Q: The target is a DUF1572 domain-containing protein, with this sequence: MKKFEEIRTRTLLVLNQLSDDEVNWRPNESSNSISNLVVHIRGNVDERISNGILHNNKIRNRQMEFESIKKSKQELIEITNETYVEVIETIENMSKAAWHETQLVRNKERTNLDMLLQCAAHFSEHLGQIMYIGKLIKNEDYITTSIPKKVI

The starting minibinder has this sequence: HHHYFDGLENEMFVEFLEFALDQSEEMQQFLDEEEFEIALKDMYELLSDFFKVVIKNGVVSEEEVKNFFKAFEEGVLEEFGVDLNMEFDLNQ

Co-folded model of the target and the binder:
Amino acid sequence: MKKFEEIRTRTLLVLNQLSDDEVNWRPNESSNSISNLVVHIRGNVDERISNGILHNNKIRNRQMEFESIKKSKQELIEITNETYVEVIETIENMSKAAWHETQLVRNKERTNLDMLLQCAAHFSEHLGQIMYIGKLIKNEDYITTSIPKKVI
Amino acid sequence: HHHYFDGLENEMFVEFLEFALDQSEEMQQFLDEEEFEIALKDMYELLSDFFKVVIKNGVVSEEEVKNFFKAFEEGVLEEFGVDLNMEFDLNQ
Repeated sequence: MKKFEEIRTRTLLVLNQLSDDEVNWRPNESSNSISNLVVHIRGNVDERISNGILHNNKIRNRQMEFESIKKSKQELIEITNETYVEVIETIENMSKAAWHETQLVRNKERTNLDMLLQCAAHFSEHLGQIMYIGKLIKNEDYITTSIPKKVI
Repeated sequence: HHHYFDGLENEMFVEFLEFALDQSEEMQQFLDEEEFEIALKDMYELLSDFFKVVIKNGVVSEEEVKNFFKAFEEGVLEEFGVDLNMEFDLNQ
């Protein structure tokens, strides 16, 4: 689970480089801000894990996740930490039976195994988008979140 | 369908390989060549960490997971020209 902790840490490294205005900046009307992506990741986890596996009653408005959002940097840091802690603890504590249980996704029953696999790949892609937007904003001042294993 | 799916007998792994390659293609749109290769290796390691948990819980077999990673490496090489050169090892 070290790699899941790494995604969380790298997301925080991008957020910490940015201002409250910058985390809400959208390249254009059809593009996501970093705030959109963080809230979208939280919303996906609320539906598939918090509600679908842990049986909490979280309210999700998926459409709003892609609209104009105004979150502070500190709010996004808290959301990111809470989101990835929940994911890691859920994966580590699931019973064998719970892995085989199903939930309805777009009119198809899918196992929790399938859903958590898709979440994992989805987190990697969204981290890529978050890093890209950070580079668009900071340009030459952007601090890289990944360090090659061979350092000069 | 491509030949690198041929080693996967479980429909869930076939569908997930398609999804993982689609997510990899989306990453390629945003990352330069060096960053994209690093991100693919990071995804491999993330999936490796996940699969170690589910193997230990008896949800999937080590053989199924090894076949998935072989297919993923072949798919990544064919679709993106990246040789991951990685190995899945349950004991790491």

A: All the structures and outcomes that follow are computed predictions, untested by experiment.

Q: The first mutant is V54K, in the binder's second helix, where valine rests against target W99 and L113. Is it expected to keep, gain or lose binding?

A: It is likely to lose a great deal of binding. No reliable bound arrangement emerges, so the lysine's contacts are unknown. A long, charged side chain probably suits this hydrophobic patch poorly.

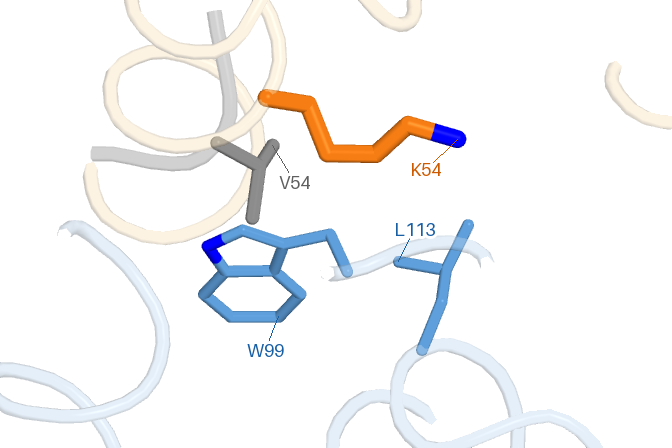
V54K beside target W99 and L113, with the old side chain gray, the new one orange and target residues blue. Only one of the repeated predictions is pictured each time, with dashes for its possible hydrogen bonds; the text counts only contacts that most of the models share.

Q: D42L, also in helix 2, replaces an aspartate that forms salt bridges with target K3 and R10 and lies near the like-charged E6. How would you characterise its effect?

A: Unfavourable: predicted binding suffers. Leucine meets target I7 and L127 instead. These hydrophobic contacts, and some shifts elsewhere, apparently do not repay the polar interactions given up.

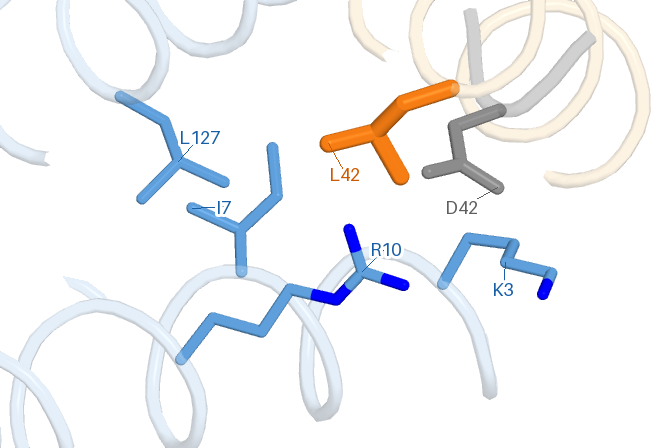
D42L with target K3, I7, R10 and L127.

Q: V54M returns to the valine against target W99 and L113. How does it compare with the baseline, still the starting design?

A: Its predicted affinity falls short. Methionine keeps target W99 but loses L113, while binder F50 picks up target M1. Hydrophobic character alone seems insufficient here, and valine's compact shape probably matters too.

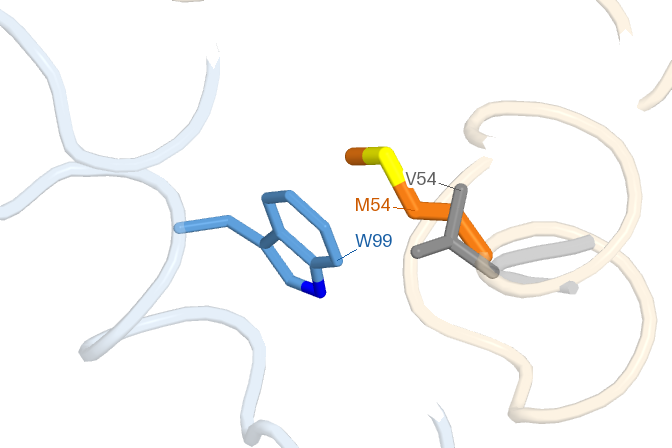
V54M beside target W99, with the old binder laid onto the new pose.

Q: L47E changes a helix 2 leucine that only grazes target A120. Should binding hold, rise or fall?

A: It is expected to fall. Glutamate finds no lasting partner on the target, so the contacts do not explain the loss. One possibility is that a charge is costly so close to the hydrophobic interface.

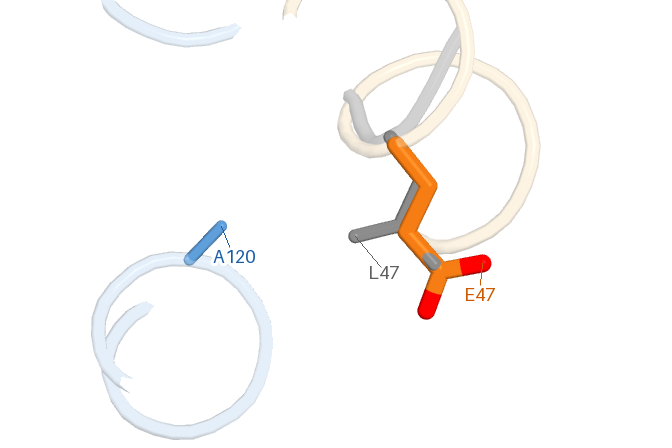
L47E with target A120.

Q: In Q23V+N57Q, the helix 1 glutamine lies against target A121 and E125, and the helix 2 asparagine only brushes target M94, K96 and W99. What is the pair's effect?

A: Strongly favourable: predicted binding improves greatly, and this mutant becomes the baseline. Binder V23 touches target E125, while Q57 hydrogen-bonds to target W99 and the backbone of M94. Binder F30 and L31 also gain contact with target G128. Glutamine's extra methylene may bring its amide within bonding distance, but neither substitution appears alone, so the credit cannot be divided.

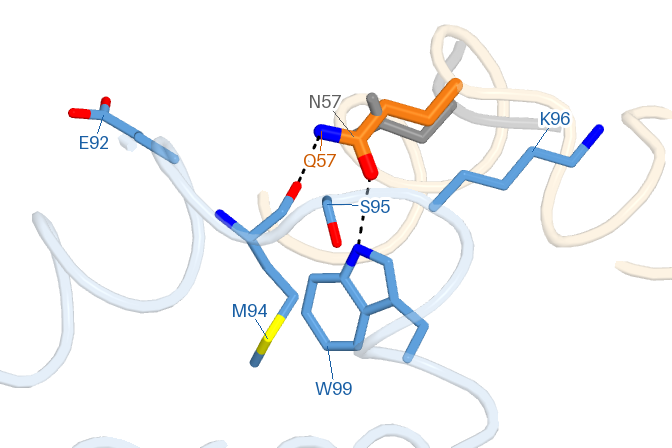
N57Q with target M94, K96, W99 and their neighbours.

Q: F30E replaces a helix 1 ring that lies over target G128, Q129 and Y132. How does it measure up to the new baseline?

A: It outperforms it in predicted affinity and is carried forward. Glutamate hydrogen-bonds to target Q129 and touches E125, while neighbouring binder L31 gains target Q129 and Y132. The hydrogen bond and the leucine's added packing may outweigh both the lost ring and the repulsion from target E125.

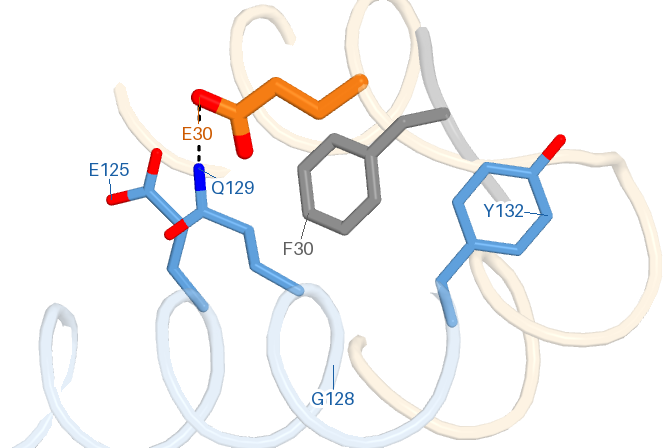
F30E with target E125, G128, Q129 and Y132.

Q: E15D+I38T alters one residue in each helix. In this baseline, binder E15 scarcely reaches target K108 and R110, and I38 skims target R10, M131 and S146. Is binding kept, gained or lost?

A: It is likely to be kept, and the baseline stands. The shorter aspartate has no stable target contact, and threonine still skims target R10 and M131. Binder V54 loses target L113, but the two replaced side chains probably had little to give up.

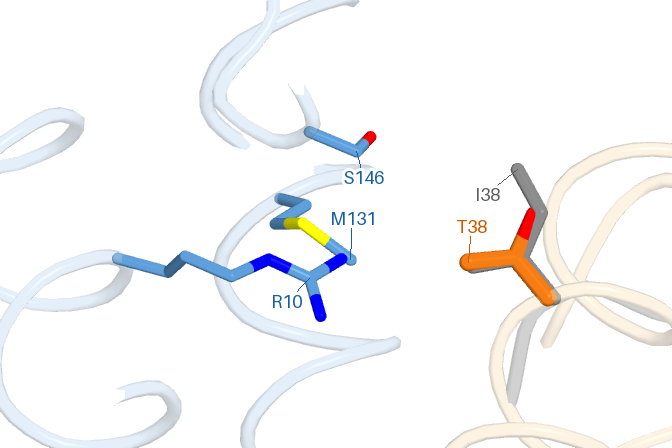
I38T with target R10, M131 and S146.

Q: D42Q puts a neutral amide in place of the aspartate paired with target K3 and R10. What does that do to binding?

A: The effect is neutral: predicted binding is about the same, and aspartate stays. Glutamine hydrogen-bonds to target R10 and touches L127. The salt bridges therefore look replaceable, and glutamine may fare better than leucine because it retains a polar link.

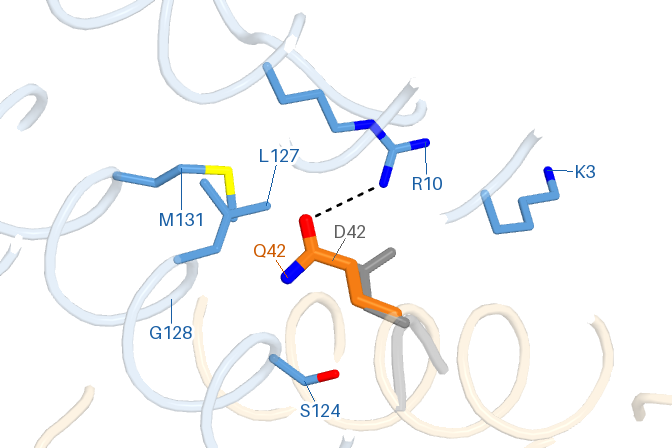
D42Q with target K3, R10, L127 and nearby residues.

Q: E45D+L47M lies in helix 2. Binder E45 forms a salt bridge with target K3 near E6, and L47 lightly touches target L117, A120 and A121. How does this mutant compare?

A: It closely matches the baseline's computed affinity and is not adopted. Aspartate preserves the salt bridge, and methionine settles against target L117. Each substitution conserves the old chemistry, which may be why little changes.

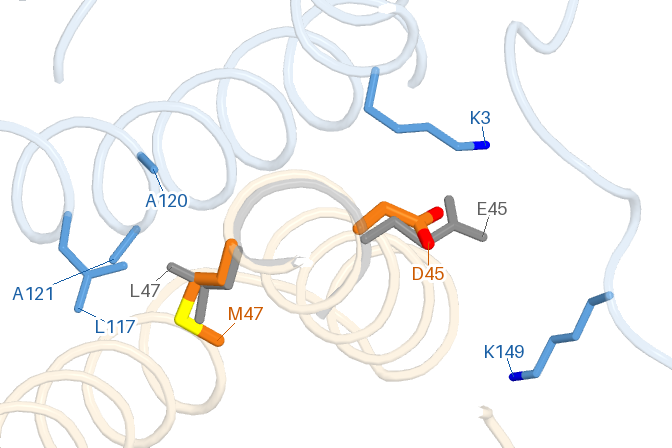
E45D+L47M with target K3, L117, A120, A121 and K149.

Q: D49E lengthens a helix 2 aspartate that touches target M1, K3 and F4 and hydrogen-bonds to the backbone of K2 and K3. Is a gain, a loss or no change expected?

A: Essentially no change is expected, so the baseline remains. Glutamate bonds to the backbone of target K2, K3 and F4, while binder V53 loses target M1. Either carboxylate can plausibly cap the exposed backbone NH groups at the start of this target helix.

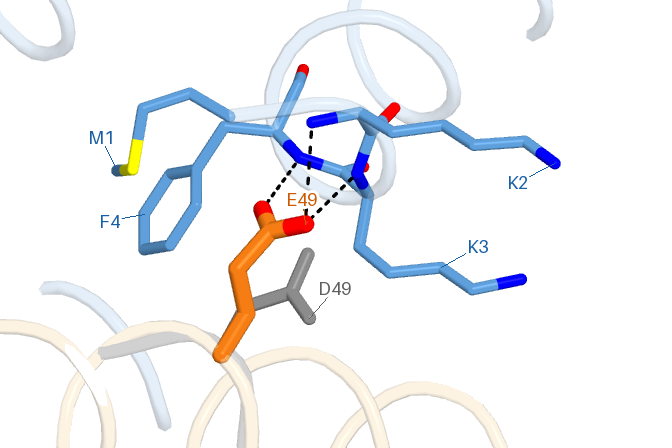
D49E with target M1, K2, K3 and F4.

Q: E45Q+L47V removes the charge paired with target K3 and shortens the leucine near target L117, A120 and A121. How would you describe the effect?

A: Neutral: modelled binding hardly moves, and neither substitution is kept. Glutamine hydrogen-bonds to target K3, perhaps standing in for the salt bridge. Valine just reaches target L117 and A120. Together with the methionine and glutamate mutants, this suggests that staying nonpolar matters more than size at binder position 47.

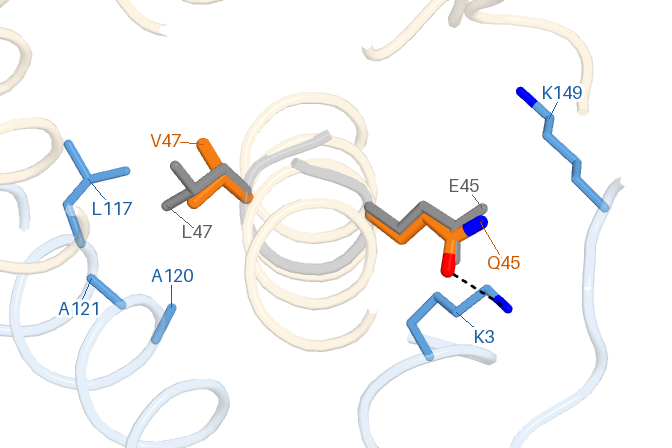
E45Q+L47V with target K3, L117, A120, A121 and K149.

Q: F50I changes the helix 2 phenylalanine nestled among target F4, I91, W99, L113, L116 and L117. Where does it stand against the baseline?

A: It comes out ahead in predicted affinity and becomes the baseline. Isoleucine retains all those partners except L113. Elsewhere, binder F16 gains target Q118, E35 gains target K135, and L46 gains target A120. A smaller hydrophobic residue may fill this pocket adequately while letting both helices settle more closely.

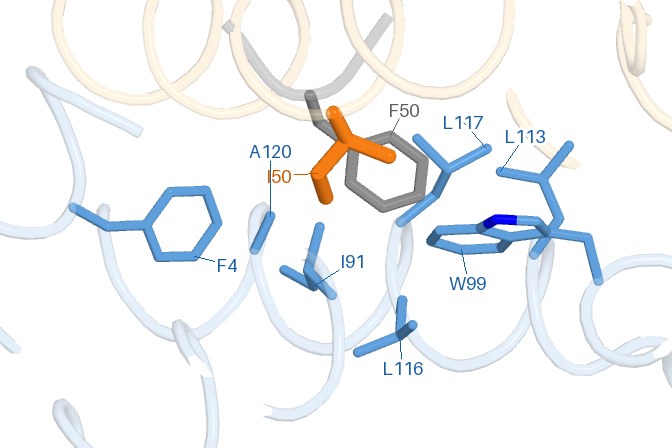
F50I among target F4, I91, W99, L113, L116, L117 and A120.

Q: E33K+F51V is also in helix 2. Binder E33 has no persistent target contact, and F51 leans on target L117. Does the mutant keep, gain or lose binding?

A: It is predicted to keep it, leaving the baseline in place. Lysine likewise finds no steady partner, and valine only grazes target L117. The reversed charge probably lies outside the interface, and the ring seems dispensable in this pairing.

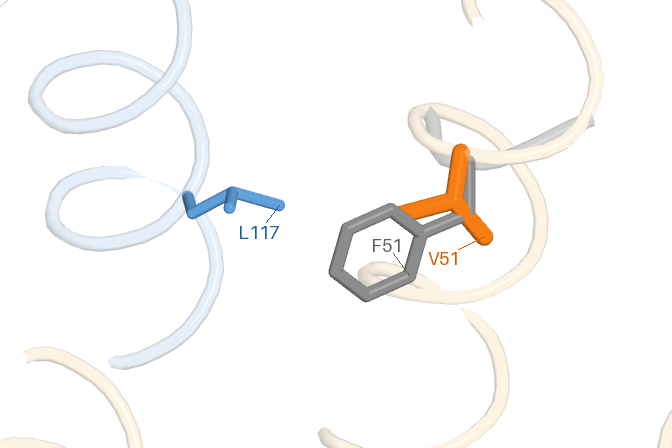
F51V with target L117.

Q: E15Q neutralises a helix 1 glutamate that, in the current baseline, forms a salt bridge with target K108. What is its effect?

A: Neutral: computed binding is practically unaltered, and glutamate stays. Glutamine loses the bridge and makes only glancing contact with target R110. That bridge comes and goes between baselines, so it may contribute little, as is common for ion pairs exposed to water.

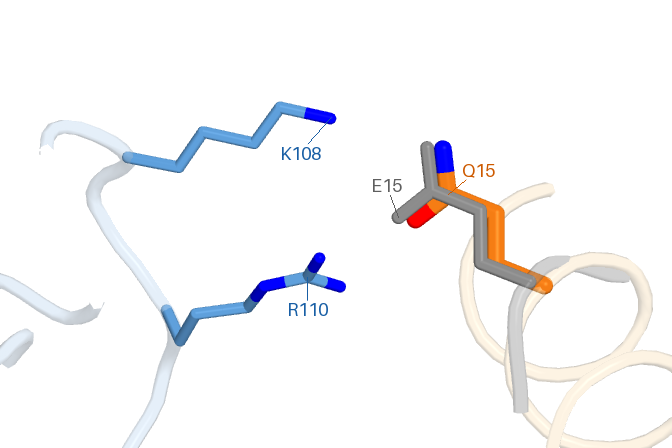
E15Q with target K108 and R110.

Q: D42M+D49L removes two helix 2 acids, the first paired with target K3 and R10, the second bonded to the backbone of target K2, K3 and F4. How does it compare?

A: Its predicted affinity is close to the baseline's, and it is not carried forward. Methionine lies against target I7, L127 and M131, and leucine against target M1, F4 and I88. Hydrophobic packing may offset the lost polar bonds. Methionine reaches target M131, which leucine at position 42 does not, though the paired substitution prevents a clean comparison.

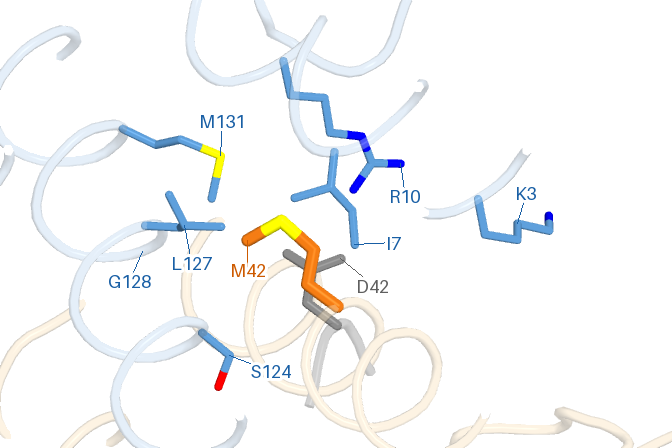
D42M with target K3, I7, R10, L127, M131 and their neighbours.

Q: L31S changes the loop leucine between the helices, which touches target G128 and Q129. Is binding likely to hold, strengthen or weaken?

A: It is likely to hold, and the baseline is unchanged. Serine contacts target Y132, binder D32 gains a salt bridge with target K135, and M27 reaches target S124. Small adjustments around the loop may compensate for the missing leucine.

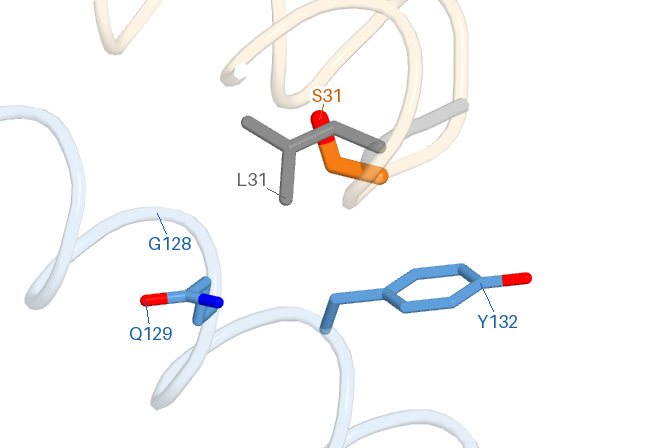
L31S with target G128, Q129 and Y132.

Q: E35H replaces a helix 2 glutamate that rests against target Y132 and forms a salt bridge with K135. How would you characterise this one?

A: Neutral: predicted binding stays about level, so glutamate remains. Histidine loses the bridge but still touches target Y132 and K135, and adds M131. The ring's broader contact may balance the lost charge pair.

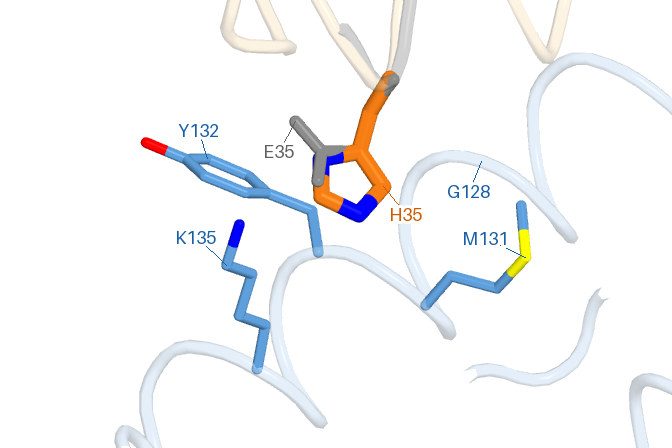
E35H with target G128, M131, Y132 and K135.

Q: Which design is best overall?

A: The one carrying Q23V+F30E+F50I+N57Q. It is predicted to bind far better than the start, with a confidently modelled interface. Its sequence is: HHHYFDGLENEMFVEFLEFALDVSEEMQQELDEEEFEIALKDMYELLSDIFKVVIKQGVVSEEEVKNFFKAFEEGVLEEFGVDLNMEFDLNQ

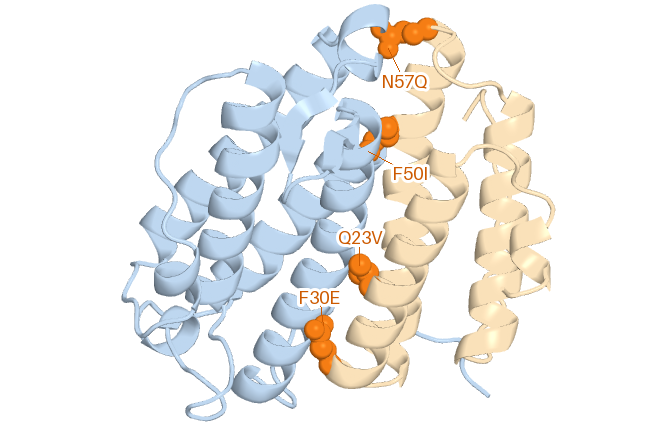
The whole final complex, with the target pale blue, the binder pale orange and side chains that differ from the start as orange spheres.

Q: What does this target want from a binder?

A: The predictions favour compact hydrophobic side chains against the target patch formed by F4, I91, W99, L113, L116 and L117. Isoleucine is preferred to phenylalanine at binder position 50, and valine to methionine or lysine at 54. Binder F16, F19 and L46 extend the packing, though no mutant probes them.

Around that patch, the predictions favour glutamine at binder position 57, bonding to target M94 and W99, together with valine at 23. They also favour glutamate at 30, bonding to target Q129. Individual salt bridges appear less important, since binder positions 15, 35, 42 and 45 each tolerate an uncharged replacement, in the case of 45 as part of a pair. Position 49 accepts either acid against the target backbone, or leucine alongside methionine at 42.

The choices to avoid, on these predictions, are leucine at binder position 42, an acid at 47, and a long side chain at 54, above all a charged one.